Mutating a minibinder against an Activator of Hsp90 ATPase homologue domain

The target was an Activator of Hsp90 ATPase homologue 1/2-like C-terminal domain-containing protein, possibly just one domain of it.

Target sequence: MINLVSIEEISEIDASAETVFNILNDNLNYPKWSLGAEEIKQIGEGKWLTKSRIGETTVTRKEAVPNERLIFTNEGSPFSEVGEFITPKGDGVEVMVRGTLKDDSMLEKVRKPTQEFLKSLKTYAEFLESGGNPDDYNKNELITIQ

Starting minibinder, 78 residues: NKEKIERLRGNAKEVFEEHKGEFSDDVVEAVRKALDEGDVESMDKALDVMAEDENESNSVAMQLLYAIAVMILLLLKQ

In silico complex, binder last:
């Protein structure tokens, strides 16, 4: 029996569960806020193709429990499955991302990208929660300006 | 297959050369070797160097990391 290894990372986000869930469940909008996502198109019910200049990833939503969790499976990625779990904490939420790996040797190699995914989510979610206009958001500008 | 690996490697090399100024010297050296050699050992080393790098992540860095990881997985599948 082979046990798959998963990486787990957490972030506290000063936003409602609904705000965070709606961001994570809006796959076509990922390029707005997530680093590494350039173009996404829907290719079926609960299935999307993420494209960049280098390559493609196919993402399939396997489970969506409103305001609580999302589970996706992936093709063309070091992850076979990604779970996103939202729990109340203080006035906001704690979000845990669990990435199940296709190969155990990838564990330490994907830690930093997983942390950056959560950082990007936190930044965008808190921007929206504070009343920010999505049309004004520039994911690269918040990293490099003021 | 070999076709997918060569496409990923070629695209990754093109994007990497356009953006190499955004990376540390250690990352540039390791990634260039991995993309030039195209073997699992060099690619695995490049991922380790990228993972240990203290520089802030960016969109290109994440795309390169994932592409190299996928190429390793495809090579191992053969």
């Amino acid at each position: 029996m082979i046990n798959l290894v998963s990486i787990e990372e957490i972030s506290e986000i000063d936003a409602s569960a609904e705000t965070v869930f709606n961001i994570l469940n809006d796959n076509l909008n990922y390029p707005k806020w997530s680093l590494g996502a350039e173009e996404i198109k829907q290719i079926g019910e609960g299935k999307w193709l993420t494209k960049s200049r280098i390559g493609e990833t196919t993402v399939t939503r396997k489970e969506a429990v409103p305001n609580e969790r999302l589970i996706f499976t992936n093709e063309g990625s070091p992850f076979s499955e990604v779970g996103e779990f939202i729990t109340p904490k203080g006035d906001g939420v704690e979000v845990m991302v669990r990435g199940t790996l296709k190969d155990d040797s990838m564990l330490e190699k994907v830690r930093k990208p997983t942390q950056e995914f959560l950082k990007s989510l936190k930044t965008y979610a808190e921007f929206l929660e504070s009343g920010g206009n999505p049309d004004d958001y520039n994911k690269n500008e918040l990293i490099t300006i003021q | 297959n070999k076709e997918k690996i060569e496409r990923l490697r070629g695209n990754a090399k093109e994007v990497f050369e356009e953006h190499k100024g955004e990376f540390s010297d250690d990352v540039v050296e390791a990634v260039r070797k991995a993309l030039d050699e195209g073997d699992v050992e060099s690619m695995d080393k490049a991922l380790d160097v990228m993972a240990e790098d203290e520089n802030e992540s960016n969109s290109v860095a994440m795309q390169l990391l994932y592409a190299i990881a996928v190429m390793i997985l495809l090579l191992l599948k053969q």

The site combined a target helix bearing M106, K109, K112, P113 and E116 with loops bearing E38, R53, I54, P78 and D103. All structures here were computed, and every verdict on binding came from assessing those models, without experimental measurement. Each mutant was built on and compared with the template, meaning the best design up to that point. Residues are the binder's unless marked as the target's.

1. L76→K replaced a helix 4 leucine that only grazed target D103. The mutant was predicted to bind more tightly and became the template. The lysine formed a salt bridge with that aspartate, probably turning a marginal contact into a useful charge pair.

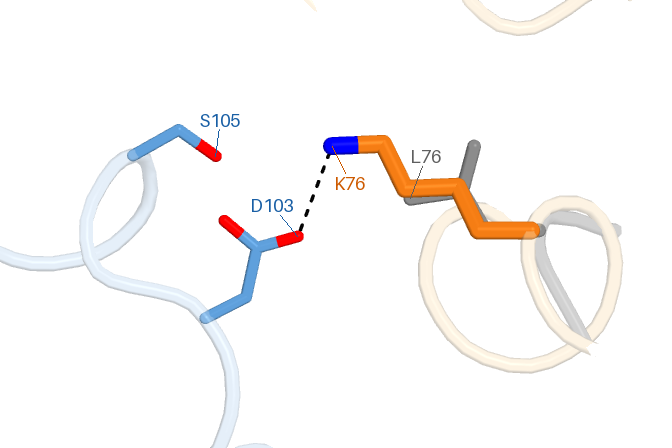
L76→K near target D103 and S105, with the old side chain in gray, the new one in orange and target residues in blue. Each close-up shows one of several predicted models, with close polar atoms joined by dashes; some don't hold up in repeat predictions, and the text doesn't count them.

2. D48→N removed the charge from a helix 3 aspartate that was salt-bridged to target K109. Predicted affinity hardly moved, and the template stayed. The asparagine hydrogen-bonded to the same lysine, suggesting that a neutral polar partner sufficed here.

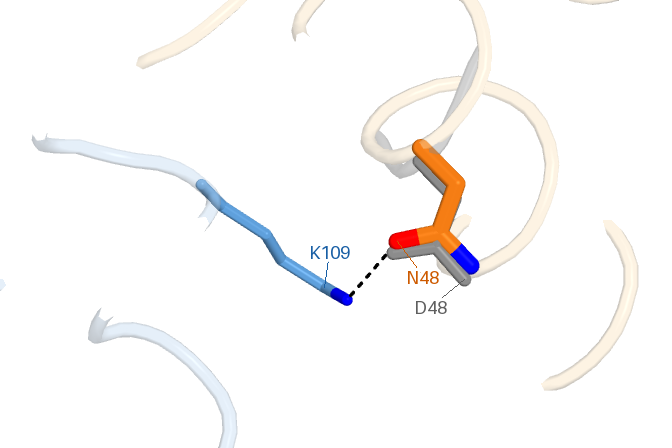
D48→N beside target K109.

3. N11→Y altered a helix 1 asparagine that lay against target I54 and hydrogen-bonded to its backbone. The predicted effect was strongly negative, so N11 was retained. Tyrosine still rested on the isoleucine but lacked the hydrogen bond, and L73 lost contact with target P78. A small polar group seemed to suit this spot better than a bulky ring.

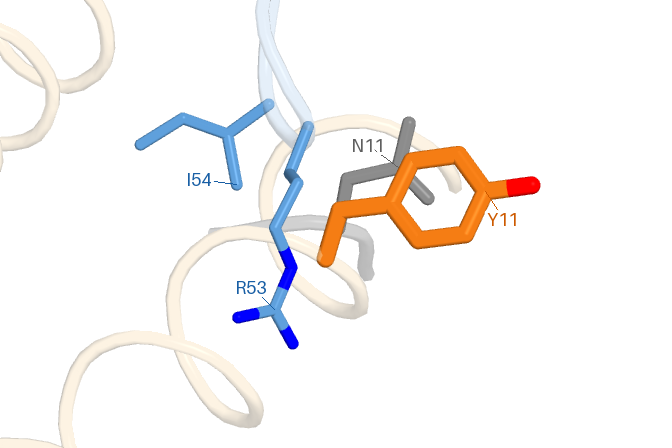
N11→Y with target R53 and I54.

4. L47→I exchanged a helix 3 leucine lying against target K109 for its isomer. Predicted affinity decreased, and the mutation was dropped. Isoleucine kept that contact, but the backbone of N55 lost its hydrogen bond to target K112, and A69 parted from target M106. Branching closer to the backbone may have disturbed how the helices sat.

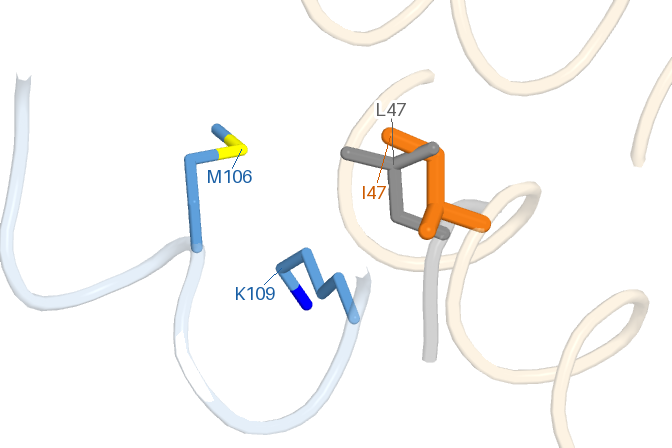
L47→I with target M106 and K109.

5. L8→I + D44→N + A67→I changed a helix 1 contact with target I54, a helix 3 salt bridge to target K109, and a helix 4 alanine just within reach of target I54. This mutant was predicted to bind far more weakly and was discarded. I67 settled against target I54, but I8 drew back, N11 lost its hold there, and the salt bridge disappeared. Either crowding or the lost charge pair could have contributed.

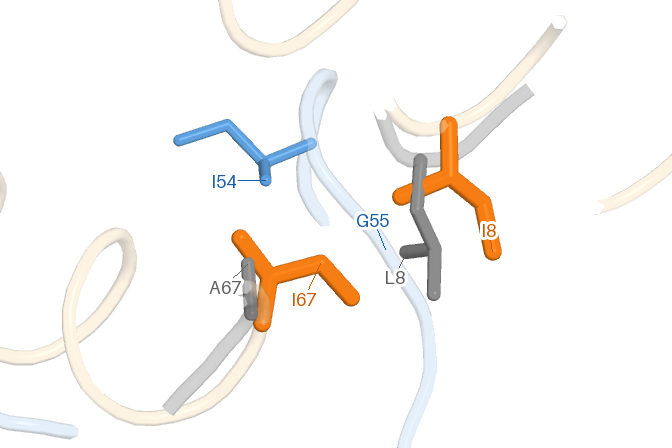
L8→I and A67→I around target I54 and G55.

6. A51→G trimmed a helix 3 alanine that brushed target E108, K109 and K112. The predicted effect was neutral, leaving the template as it was. Glycine retained only a faint contact with target K112, so the methyl group apparently contributed little.

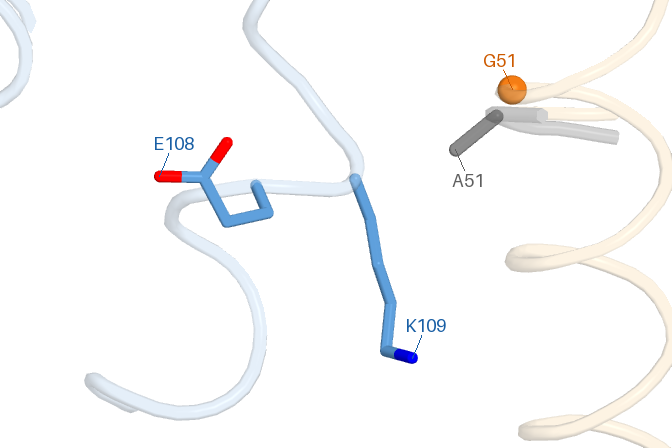
A51→G near target E108 and K109.

7. N11→F + E14→W + L47→Y put aromatic rings in place of the hydrogen-bond partner of target I54, a helix 1 glutamate skimming target R53, and the leucine on target K109. Predicted affinity decreased sharply, and none was kept. The mutant could not be placed reliably on the target, so no contacts were available to explain the result, though positions 11 and 47 had both proved sensitive alone.

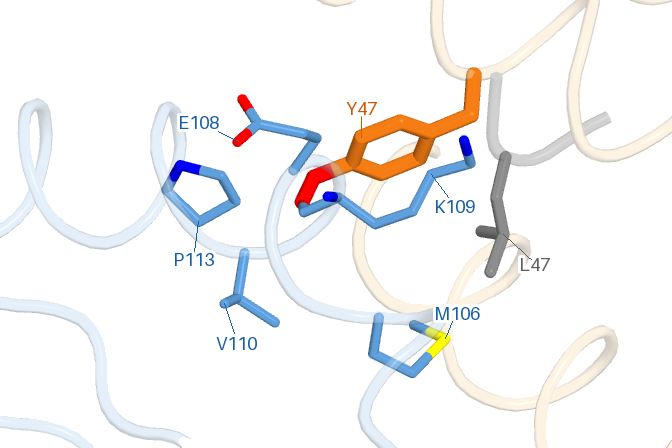
L47→Y among target M106, E108, K109, V110 and P113.

8. L47→Y + M50→Q + L65→R replaced the leucine on target K109, a helix 3 methionine at the fringe of target K112, and a helix 4 leucine on target P113. The predicted effect was large and negative, and the template stood. Y47 hydrogen-bonded to the backbone of target K109 and R65 paired with target E116, while Q50 made no lasting contact. The backbones of D53 and N55 both released target K112, although that of A51 engaged it. The new polar bonds perhaps failed to repay this rearrangement and the lost nonpolar packing.

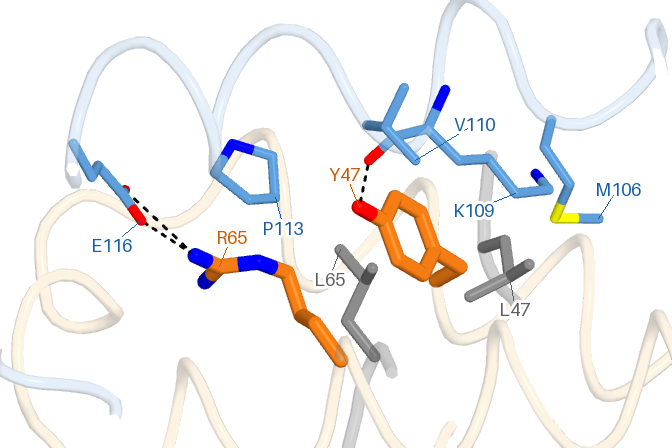
L47→Y and L65→R with target M106, K109, V110, P113 and E116.

9. E18→R reversed the charge of a helix 1 glutamate salt-bridged to target R53. Predicted affinity was essentially unchanged, and E18 stayed. The mutant put two positive groups close together at no evident cost, possibly because flexible, water-exposed charges interact only weakly.

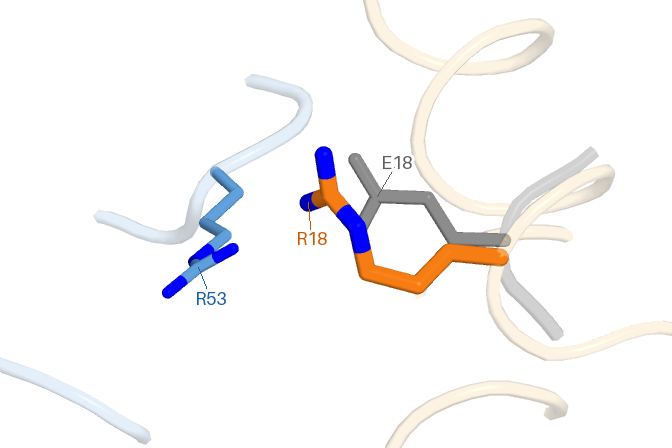
E18→R next to target R53.

10. L47→E introduced an acid where leucine had rested on target K109. The design was predicted to bind much more weakly and was set aside. Glutamate lay against the lysine without forming a salt bridge, D48 lost its own bridge, and the N55 and A69 contacts lost in mutant 4 vanished again. The position seemed to need leucine's shape and nonpolar surface more than an opposite charge.

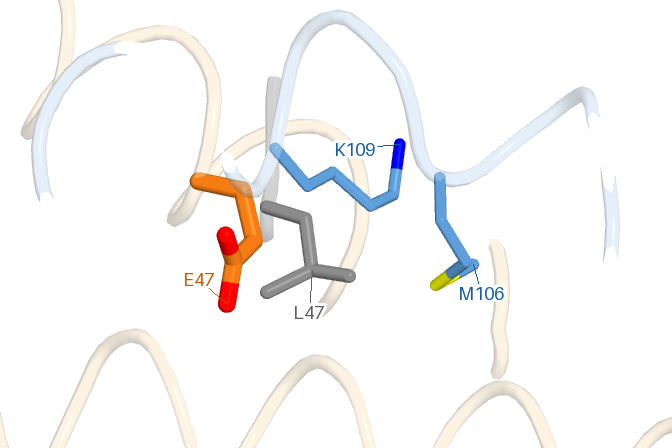
L47→E with target M106 and K109.

11. L8→D + V15→N + V70→L altered two helix 1 residues touching target I54, with V15 also on target R53, and a helix 4 valine on target S77. Predicted affinity decreased steeply, so the template was kept. No trustworthy binding arrangement emerged. Polar groups may have been poor neighbors for the target isoleucine, but V70→L could not be excluded as a cause.

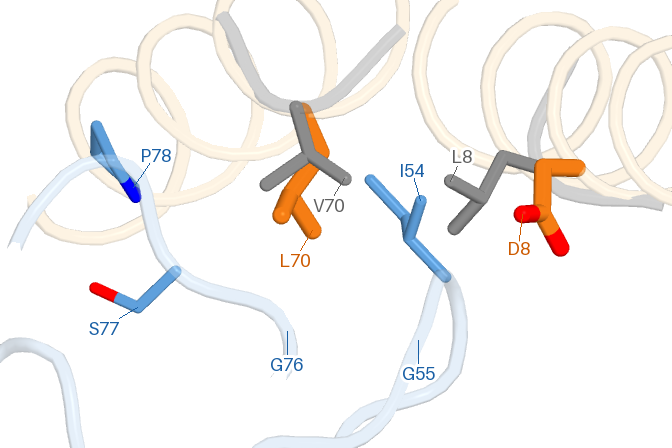
V70→L and L8→D, overlaid on the template's pose, with target I54, G55, G76, S77 and P78.

12. E18→K + L47→F + D53→N changed the partner of target R53, the leucine on target K109, and a loop residue whose backbone hydrogen-bonded to target K112. Much weaker binding was predicted, and the set was dropped. The mutant's position on the target was too uncertain to interpret. Since position 18 had tolerated arginine, the other two mutations were likelier suspects.

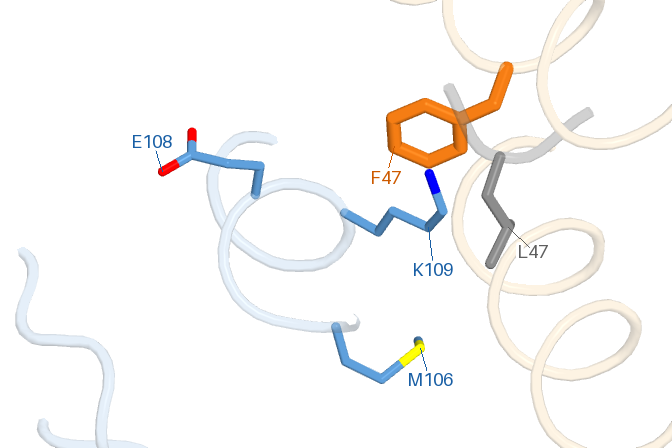
L47→F near target M106, E108 and K109.

13. L8→F + L47→H + Q63→S replaced the leucines on target I54 and K109, along with a helix 4 glutamine that hydrogen-bonded to target E38 and touched target S52. The predicted effect was heavily negative, and all three were abandoned. F8 extended to target G55 and H47 bonded to the backbone of target K109, but the short serine made no bond to target E38. N55 also released target K112, and L64 left target I54. These losses plausibly outweighed the gains.

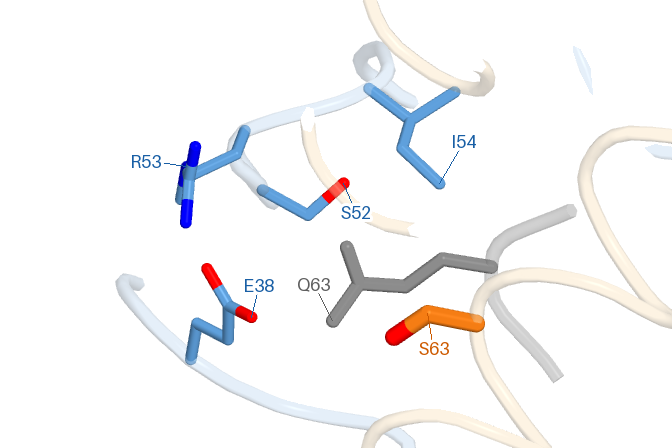
Q63→S with target E38, S52, R53 and I54.

14. S57→T + Y66→H + A69→M changed a loop serine on target E116 and two helix 4 residues: a tyrosine on target P78, F79 and P113, and an alanine on target P78 and M106. Predicted affinity increased, and this became the template. The new threonine stayed on target E116, while H66 hydrogen-bonded to target T57 and lay against target S77 and P78. M69 kept alanine's contacts and also reached target K109 and V110. Fuller nonpolar packing and the added bond may both have helped, but neither was tested alone.

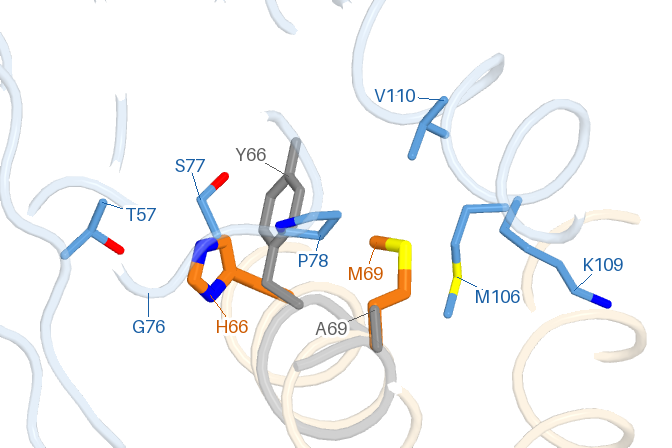
Y66→H and A69→M with target T57, G76, S77, P78, M106, K109 and V110.

15. A51→V + E56→F + L64→A enlarged an alanine grazing target K112 and a loop glutamate grazing target K119, and shortened a helix 4 leucine on target I54. The mutant was predicted to bind far more weakly and went no further. It sat differently on the target, with V51 and F56 against target K112 and A64 out of steady contact. Added bulk at one patch and lost packing at the other could each have prompted the shift.

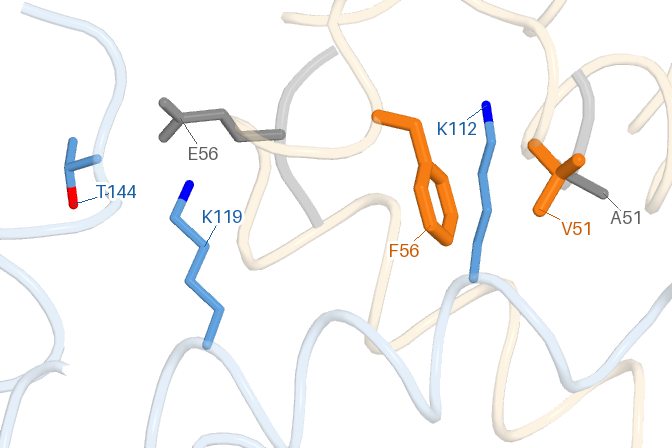
E56→F and A51→V with target K112, K119 and T144.

16. L75→K placed a charge at a helix 4 position that had no persistent target contact. Predicted affinity stayed about level, and the template was unchanged. Unlike neighboring K76, this lysine found no partner, which probably explained its lack of effect.

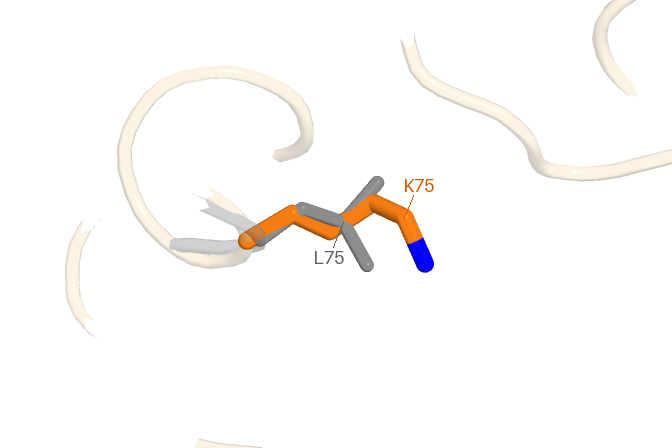
L75→K, with no target residue near enough to be shown.

17. L64→K substituted lysine for the leucine resting on target I54. Predicted affinity decreased greatly, so L64 remained. The model gave no dependable placement for the binder. Together with mutant 15, this suggested that the position needed a sizeable nonpolar side chain.

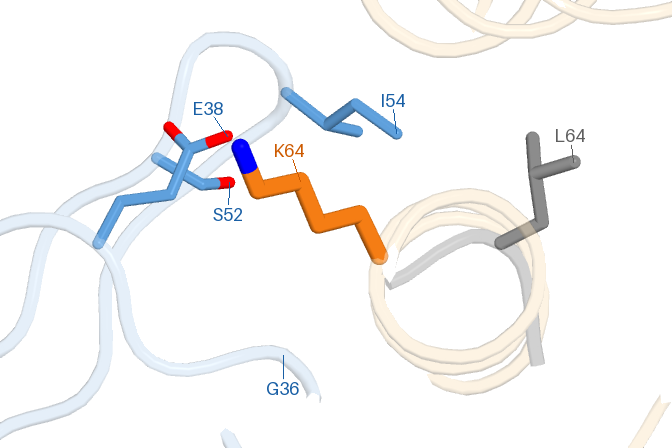
L64→K, overlaid on the template's pose, with target G36, E38, S52 and I54.

18. E54→P + E56→V + S59→G changed two loop glutamates, the first without regular target contact and the second grazing target K119, plus a helix 4 serine hydrogen-bonded to the backbone of target G36. The predicted effect was positive, and all three were kept. P54 only brushed target K112, and G59 only brushed target L35 and G36, but the backbones of V56 and A51 hydrogen-bonded to target K112. N11 moved its bond from the backbone of target I54 to that of target R53. A reshaped loop may have held the lysine better, though no single mutation could be credited.

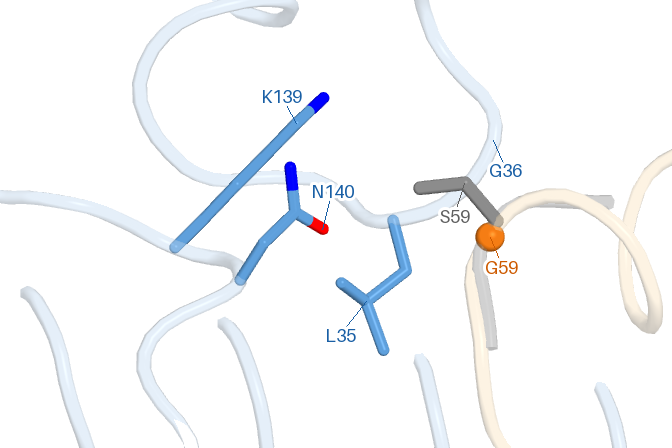
S59→G with target L35, G36, K139 and N140.

Mutant 18 was the best design overall. It carried L76→K + S57→T + Y66→H + A69→M + E54→P + E56→V + S59→G, had a confidently modelled interface, and was predicted to bind far more tightly than the starting design.

Final sequence: NKEKIERLRGNAKEVFEEHKGEFSDDVVEAVRKALDEGDVESMDKALDVMAEDPNVTNGVAMQLLHAIMVMILLLKKQ

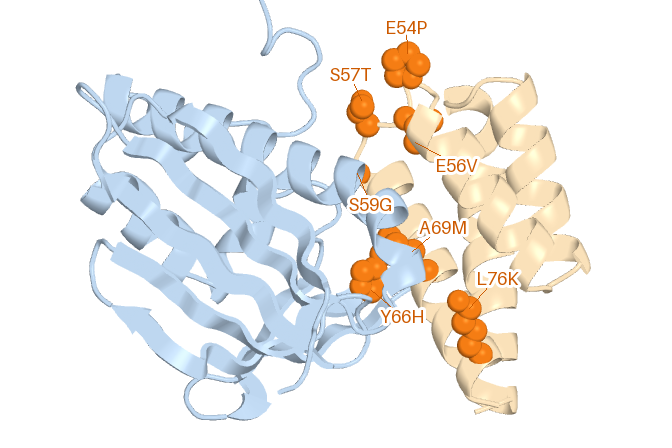
The final complex, with the target in pale blue, the binder in pale orange and the side chains that differ from the start as orange spheres.

The predictions favored nonpolar cover for target I54, most clearly from L64 and supported by L8 and V15, with the small polar N11 bonding to the nearby target backbone. Against target K109 they favored leucine at position 47, flanked by D44 and a polar or acidic residue at 48. Along helix 4, the best design set M62 and L65 on target P113, and M69, I72 and L73 around target M106. Its polar contacts included K76 with target D103, Q63 with target E38 and H66 with target T57. The end of helix 3 and the following loop offered backbone hydrogen bonds to target K112.

The models argued against replacing L47, even with isoleucine, and against a bulky ring at 11 or a charge at 64. Combinations that put polar groups at 8 and 15, or shortened Q63 or L64, also fared poorly, though the individual causes were unresolved. Charge changes at 18 and 75 made little predicted difference, whereas a lysine at 76, within reach of a target acid, was favored.